# Designing a minibinder against a bacterial ankyrin repeat domain-containing protein

The target was an ankyrin repeat domain-containing protein from bacteria.

Target sequence: MATHPLHHAAARGDNELILYLVSQGADVSAVSRRGQTVADMANGPVQRILPFLSTVALLEGLGSQNNHNCVAC

Starting binder: SSSIKLTGKQFAEAQVEIAKNDEKLKEVVKSKKAKKVFELYAKLGGKISAKNAAILLLDLAVQNGKIKPEEIEKLVEEIAKRFEELAKKNS

Here is the predicted structure of the unmutated complex.
């Protein structure tokens, strides 16, 4: 399981899917092989002009910390 | 500085209060999509800072076509202060 479904949903900014997956037991504290939190995926690369702001806010409230660790993703 | 965190219940109540006198935000908080997100978030025990609560509400307003994305940054501090005030009253 190289990538969690929650990381994919976060990278798309899909708030409804995120909340559904967490309601079904998805681990909001999961990290990718590169150490990226779920919130990092919603924040995106540092060159991103428009991050998924509401998705980052939601994930931080559920316990995923935005470490800005998605420089090249 | 200290950050006040709202429970999902406090967030849901505060956003209704904040939106009651703003037609742009009132329709955002009443939409079925927004209600579904807020209710599930509250059931999951989400806690949100006043700043992140403001961002969540304002970005939903952008998604609903009520404000432009560049307006978020101009409004976030004002709305966050209102969330913080309401959270203090209800805590």

All the structures and changes in binding described here came from computation, and none from measurement.

## Binder helices 3 and 4

The first variant combined L44F, I55A and I72A, and the predicted effect was strongly negative. In the starting binder, L44 had rested against the target's L19, V22 and S23, I55 had met the target's L53, and I72 had made no lasting contact. The variant could not be placed reliably on the target, so we cannot tell which mutation mattered.

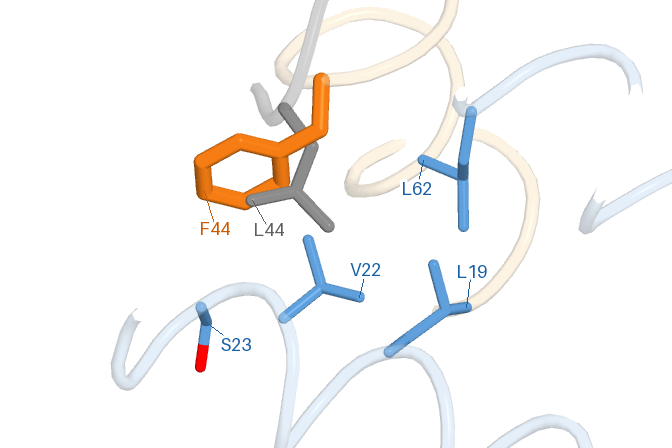
L44F near the target's L19, V22, S23 and L62, with the old side chain in gray, the new one in orange and target residues in blue. Each close-up shows one of several predicted models, with close polar atoms joined by dashes; the discussion ignores those that don't recur across predictions.

Y41L, I55Y and D59N together gave a large predicted loss. Y41 had lain across the target's L19, L58, G61 and L62, and D59 had hydrogen-bonded to the target's S54. No dependable binding mode emerged. Losing the ring at 41 or the charge at 59 may have contributed, but neither was tested alone.

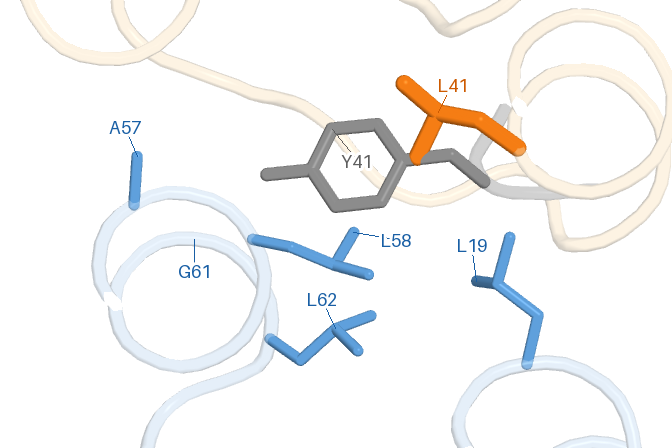
Y41L among the target's L19, A57, L58, G61 and L62.

With L40I, L44W and I55V, the predicted effect was again sharply negative. Both binder leucines had leaned on the target's L19, and the new arrangement was too uncertain to read. Tryptophan may have been too bulky for position 44, although its two companions leave that open.

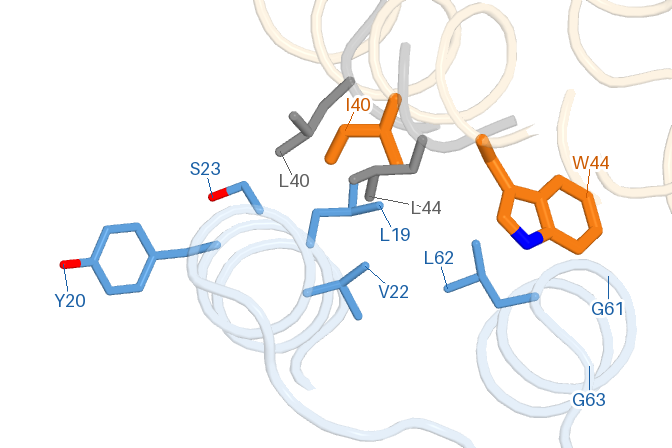
L44W and L40I beside the target's L19, Y20, V22, S23 and L62.

K33R, N52I and I55V brought a predicted loss. The binder shifted: R33 formed a salt bridge with the target's E16, which K33 had simply lain against, and V55 moved from the target's L53 to S54 and A57. I52 touched the target's G61, giving up the asparagine's contact with A57 and hydrogen bond to E60. The backbone hydrogen bond between the binder's K47 and the target's G61 also vanished. The new salt bridge apparently did not make up for these changes.

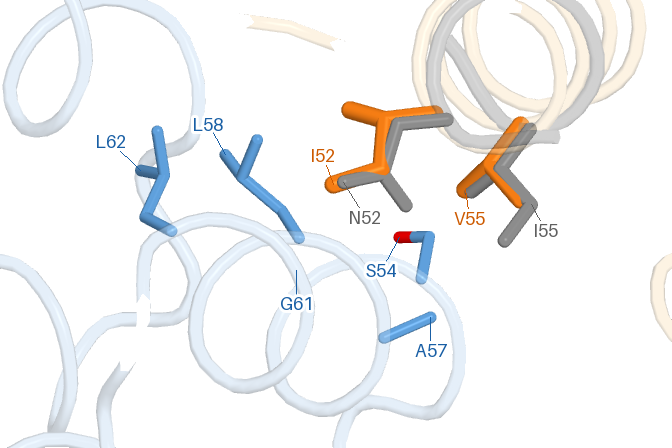
I55V and N52I near the target's S54, A57, L58, G61 and L62, with the old binder superimposed on the new pose.

## Facing the target's L19 and L58

For L40H alone, the predicted effect was negative. The leucine had made a hydrophobic contact with the target's L19, and with histidine the complex could not be modelled with confidence. A polar ring was probably a poor partner for that greasy side chain.

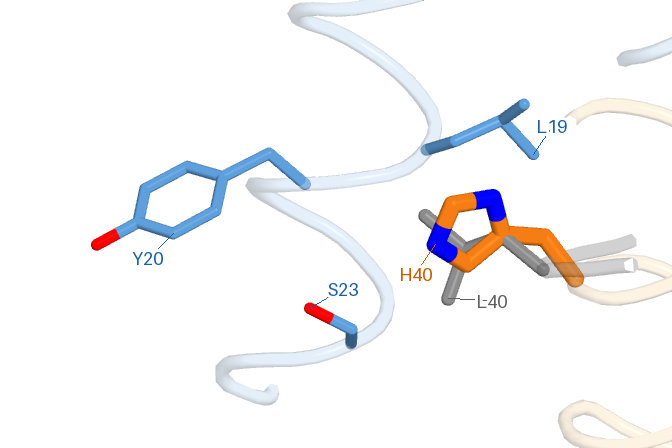
L40H next to the target's L19, Y20 and S23.

L56R, also on its own, produced a large predicted loss. L56 had sat against the target's S54 and L58, whereas the arginine variant found no convincing placement. The likely problem was a long, charged side chain in a spot suited to nonpolar packing.

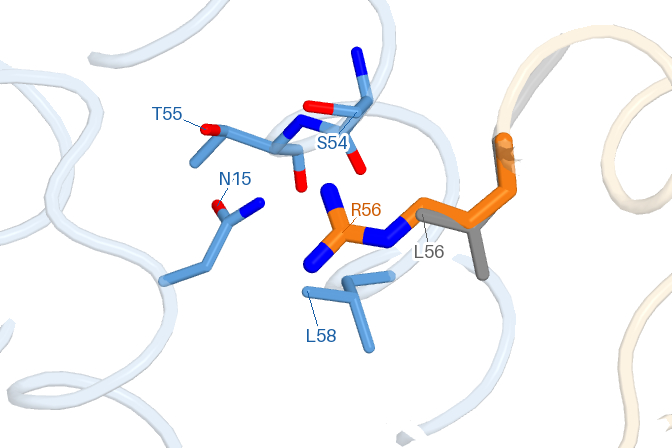
L56R near the target's N15, S54, T55 and L58, with the variant superimposed on the earlier design's pose.

A large predicted loss also followed L40W, K47M and L56Q. These replaced the binder's leucines facing the target's L19 and L58, along with the lysine whose backbone bonded to G61, and the resulting pose was uncertain. A polar residue at 56 was again a suspect, though not the only one.

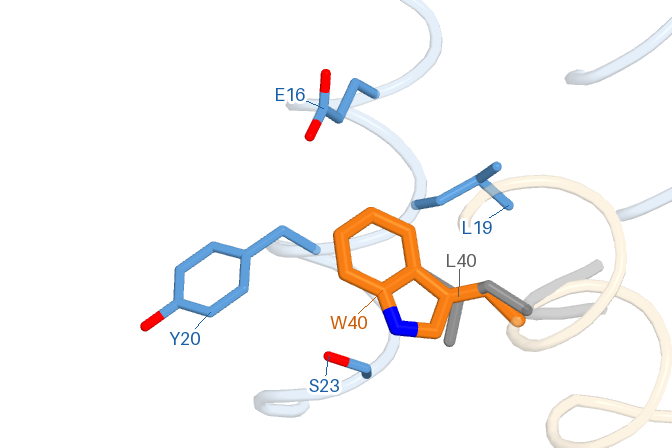
L40W beside the target's E16, L19, Y20 and S23.

## The binder's N-terminal region

Q15S gave a predicted gain and became the current lead. Neither glutamine nor serine at this position in the binder's first helix kept any regular contact with the target, so the contacts did not explain the result.

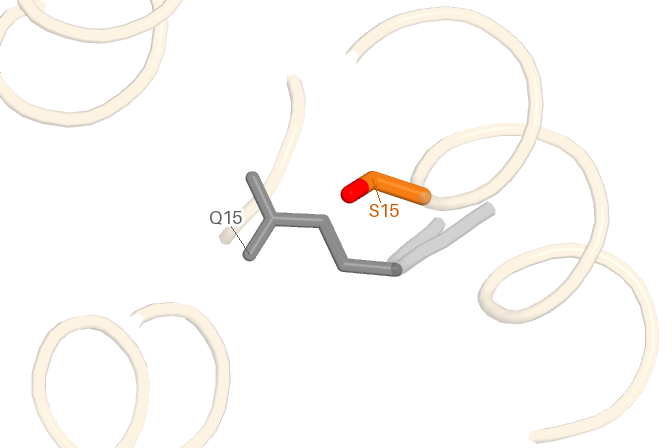
Q15S, with no target residue near enough to be drawn.

K5I was added next, and its predicted effect was positive, so it too was carried forward. This position in the binder's first strand had no persistent target contact before or after. Isoleucine favors strands and may have steadied the fold, but that is only an inference.

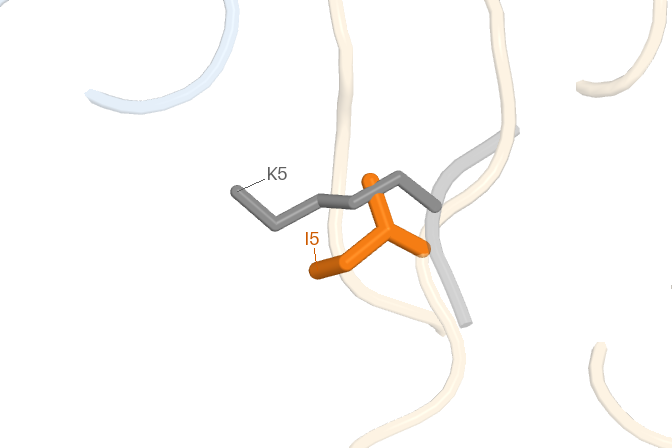
K5I, with no target residue within drawing range.

## Helix 3, the following loop and position 55

V37T, Y41F and I55Y yielded a predicted gain, and all three joined the current lead. T37 kept the valine's contact with the target's L19. In the preceding lead, Y41 had hydrogen-bonded to the backbone of the target's L58; F41 packed against that residue instead and still covered G61 and L62. Y55 touched only the target's L53, where isoleucine had by then also reached S54 and A57, and the binder's L44 picked up the target's V22 and L62.

A fully nonpolar ring plausibly suited the leucine-rich patch under position 41, but no single mutation could be credited. I55Y had earlier been part of a large predicted loss, which shows how little a combination says about its members.

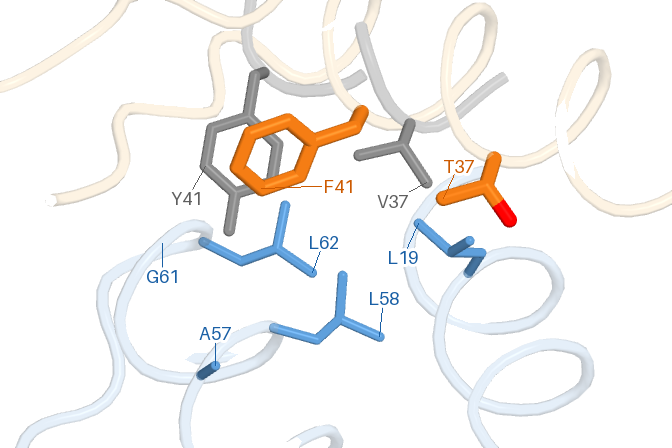
Y41F and V37T against the target's L19, A57, L58, G61 and L62.

The predicted effect of L40V, F41I and Y55A was negative. V40 added the target's V22 to L19, and A55 still met L53. I41, however, kept the target's L58 and L62 while losing G61, and the binder's T37 let go of L19. Glycine leaves a flat stretch of helix exposed, which a ring may cover better than a branched chain does.

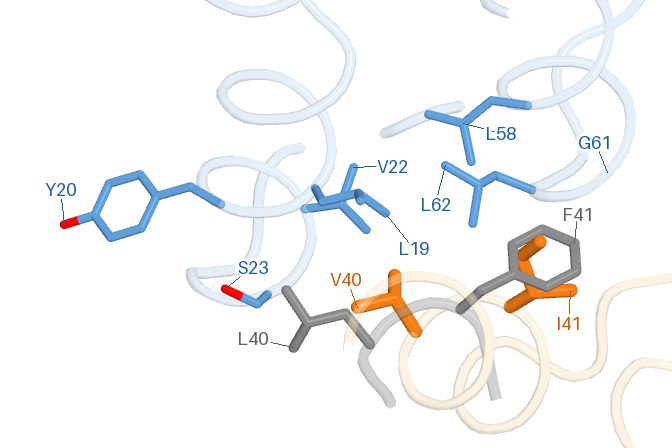
F41I and L40V near the target's L19, V22, L58, G61 and L62.

F41W by itself led to a large predicted loss. Tryptophan touched the same target residues as phenylalanine, L58, G61 and L62, so the contacts offered no explanation. Perhaps the site had comfortable room for only a single ring.

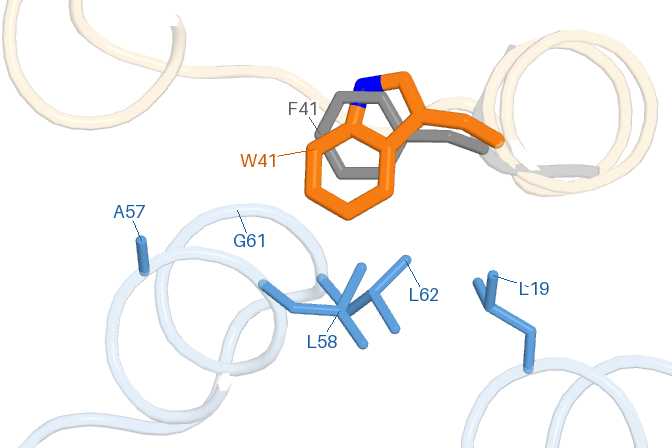
F41W over the target's L19, A57, L58, G61 and L62.

For G46S, the predicted effect was strongly negative. Glycine and serine alike only grazed the target's G61 and L62 from the loop after binder helix 3. Yet along that helix, K33, T37 and L44 lost their packing against the target's E16, L19 and V22, respectively. Glycine can adopt backbone angles that other residues resist, so the loop may have needed it to position the helix.

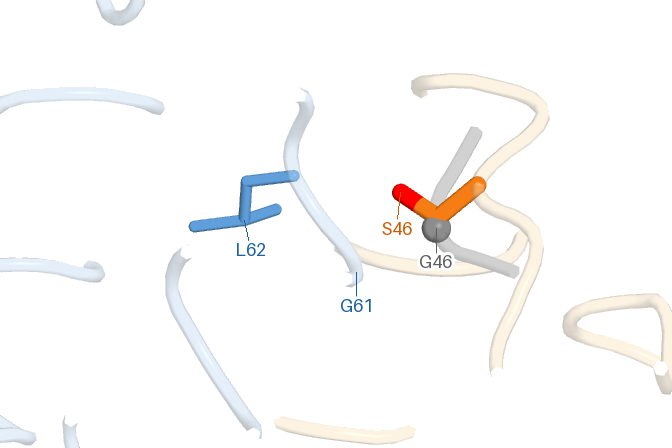
G46S alongside the target's G61 and L62.

L40I left predicted binding essentially unchanged, and the current lead kept its leucine. Isoleucine held on to the target's L19 and also reached S23 and L62, while the binder's K33 and T37 lost packing contacts. The trade seemed to be even. The result also suggested that L40I had not driven the earlier predicted loss with L44W and I55V.

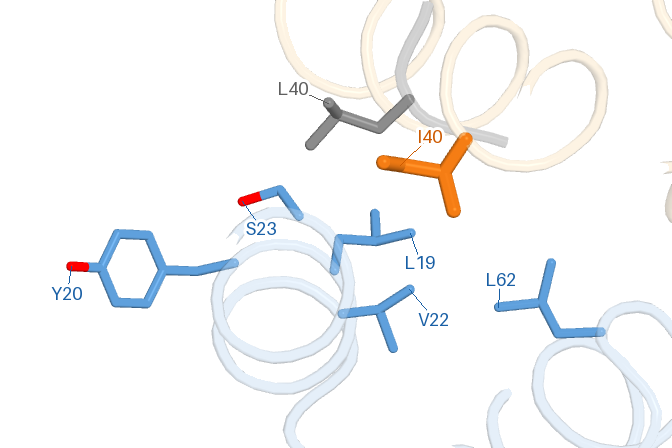
L40I among the target's L19, Y20, V22, S23 and L62.

K33H likewise made no real predicted difference and was not kept. In the current lead, K33 formed a salt bridge with the target's E16, which histidine merely brushed. That charge pair was evidently worth little, perhaps because water competed for it.

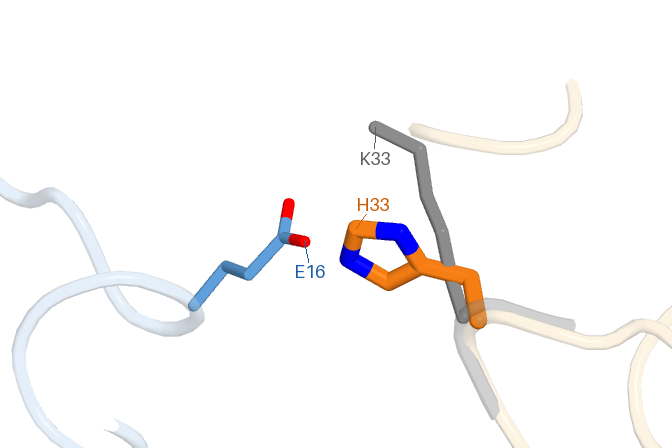
K33H opposite the target's E16.

K33Y, L40F and Y55F came with a large predicted loss. Y33 lay against the target's E16 without a salt bridge, F55 kept L53, and F40 touched L19 and S23, while the binder's T37 lost L19. Since the salt bridge had seemed dispensable, crowding by the ring at 40 was one possible cause, though it was not isolated.

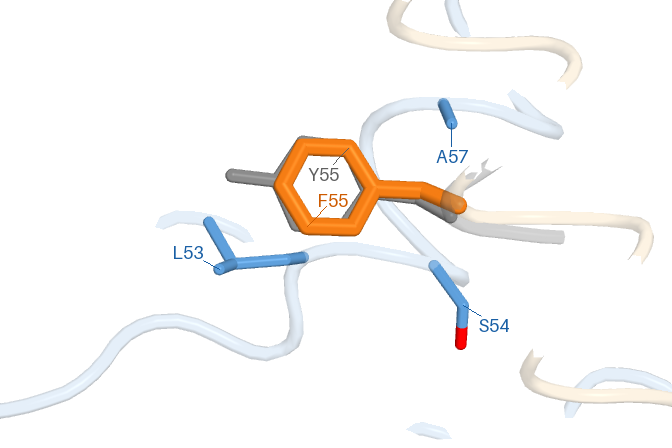
Y55F beside the target's L53, S54 and A57.

## Around the target's E60, G61 and L62

The predicted effect of L44V, K47N and N52R was strongly negative. R52 turned the hydrogen bond with the target's E60 into a salt bridge and reached the target's A72. But the shorter V44 exchanged the target's L62 for S23, N47 lacked the backbone hydrogen bond to G61, and the binder's F41 slipped off G61 as well. As in the earlier variant carrying N52I, a new salt bridge did not appear to offset a loosened hold on that glycine.

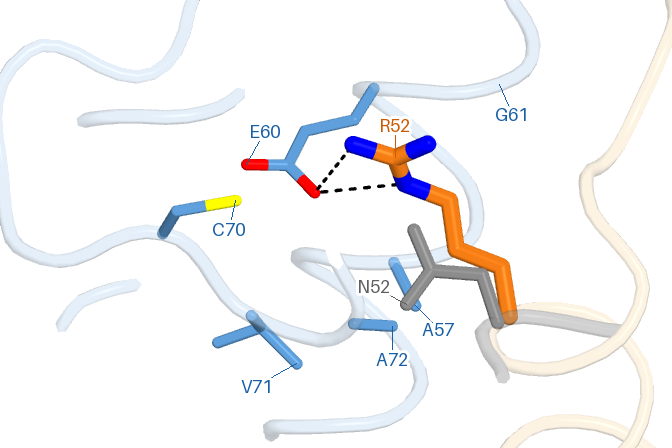
N52R near the target's A57, E60, G61 and A72.

G46N resulted in a large predicted loss. The glycine had only skimmed the target's G61 and L62, yet with asparagine no trustworthy pose was found. Together with G46S, this suggested that the loop needed glycine's flexibility or lacked space for a side chain.

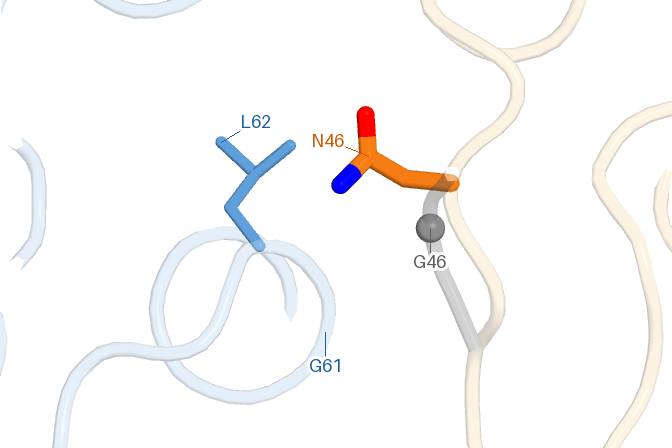
G46N next to the target's G61 and L62.

With T37I, L44F and N52H came a large predicted loss. T37 had touched the target's L19, L44 had met V22 and L62, and N52 had bonded to E60; where their replacements sat was unclear. Every variant with a ring at 44 fared this way, but always alongside other mutations.

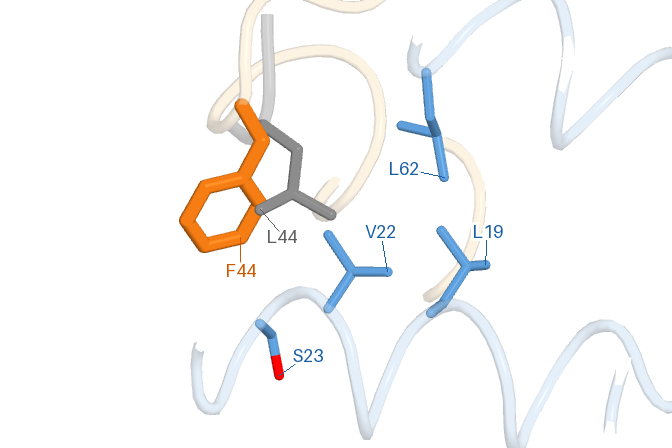
L44F near the target's L19, V22, S23 and L62, with the variant superimposed on the earlier design's pose.

## The whole interface

The best design carried K5I, Q15S, V37T, Y41F and I55Y. It showed a large predicted gain over the start, with a confidently modelled interface.

Final binder: SSSIILTGKQFAEASVEIAKNDEKLKEVVKSKKAKKTFELFAKLGGKISAKNAAYLLLDLAVQNGKIKPEEIEKLVEEIAKRFEELAKKNS

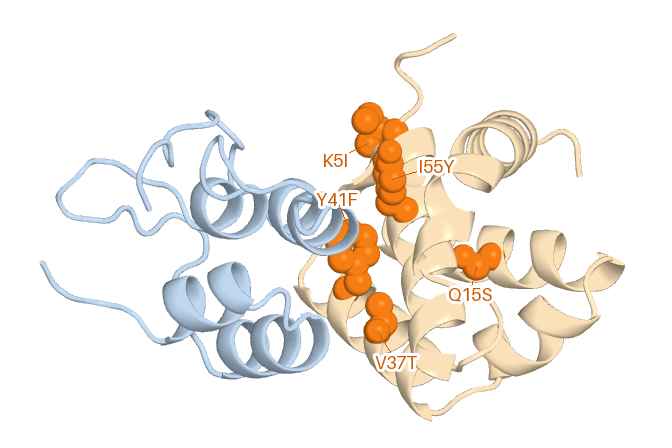
The final complex, with the target in pale blue, the binder in pale orange and the side chains that differ from the start as orange spheres.

The predictions favored a binder that covered the target's hydrophobic helical face, L19, V22, L58 and L62, with closely fitted side chains. At binder position 41, that meant a single aromatic ring over L58, G61 and L62, with phenylalanine preferred to tryptophan. Position 40 took leucine or isoleucine, and position 56 favored leucine over polar or charged residues. Leucine also remained at 44, though its alternatives were tested only in combinations.

Around that core, the favored design kept glycine at 46, the backbone hydrogen bond from K47 to the target's G61, and hydrogen bonds from N52 and D59 to the target's E60 and S54. T37 and Y55 met the target's L19 and L53, but their individual worth was unresolved. Outside the interface, the predictions preferred I5 and S15. They argued against rings at 40 or 44, a second ring at 41, replacing G46, and trading the hold on the target's G61 for a salt bridge.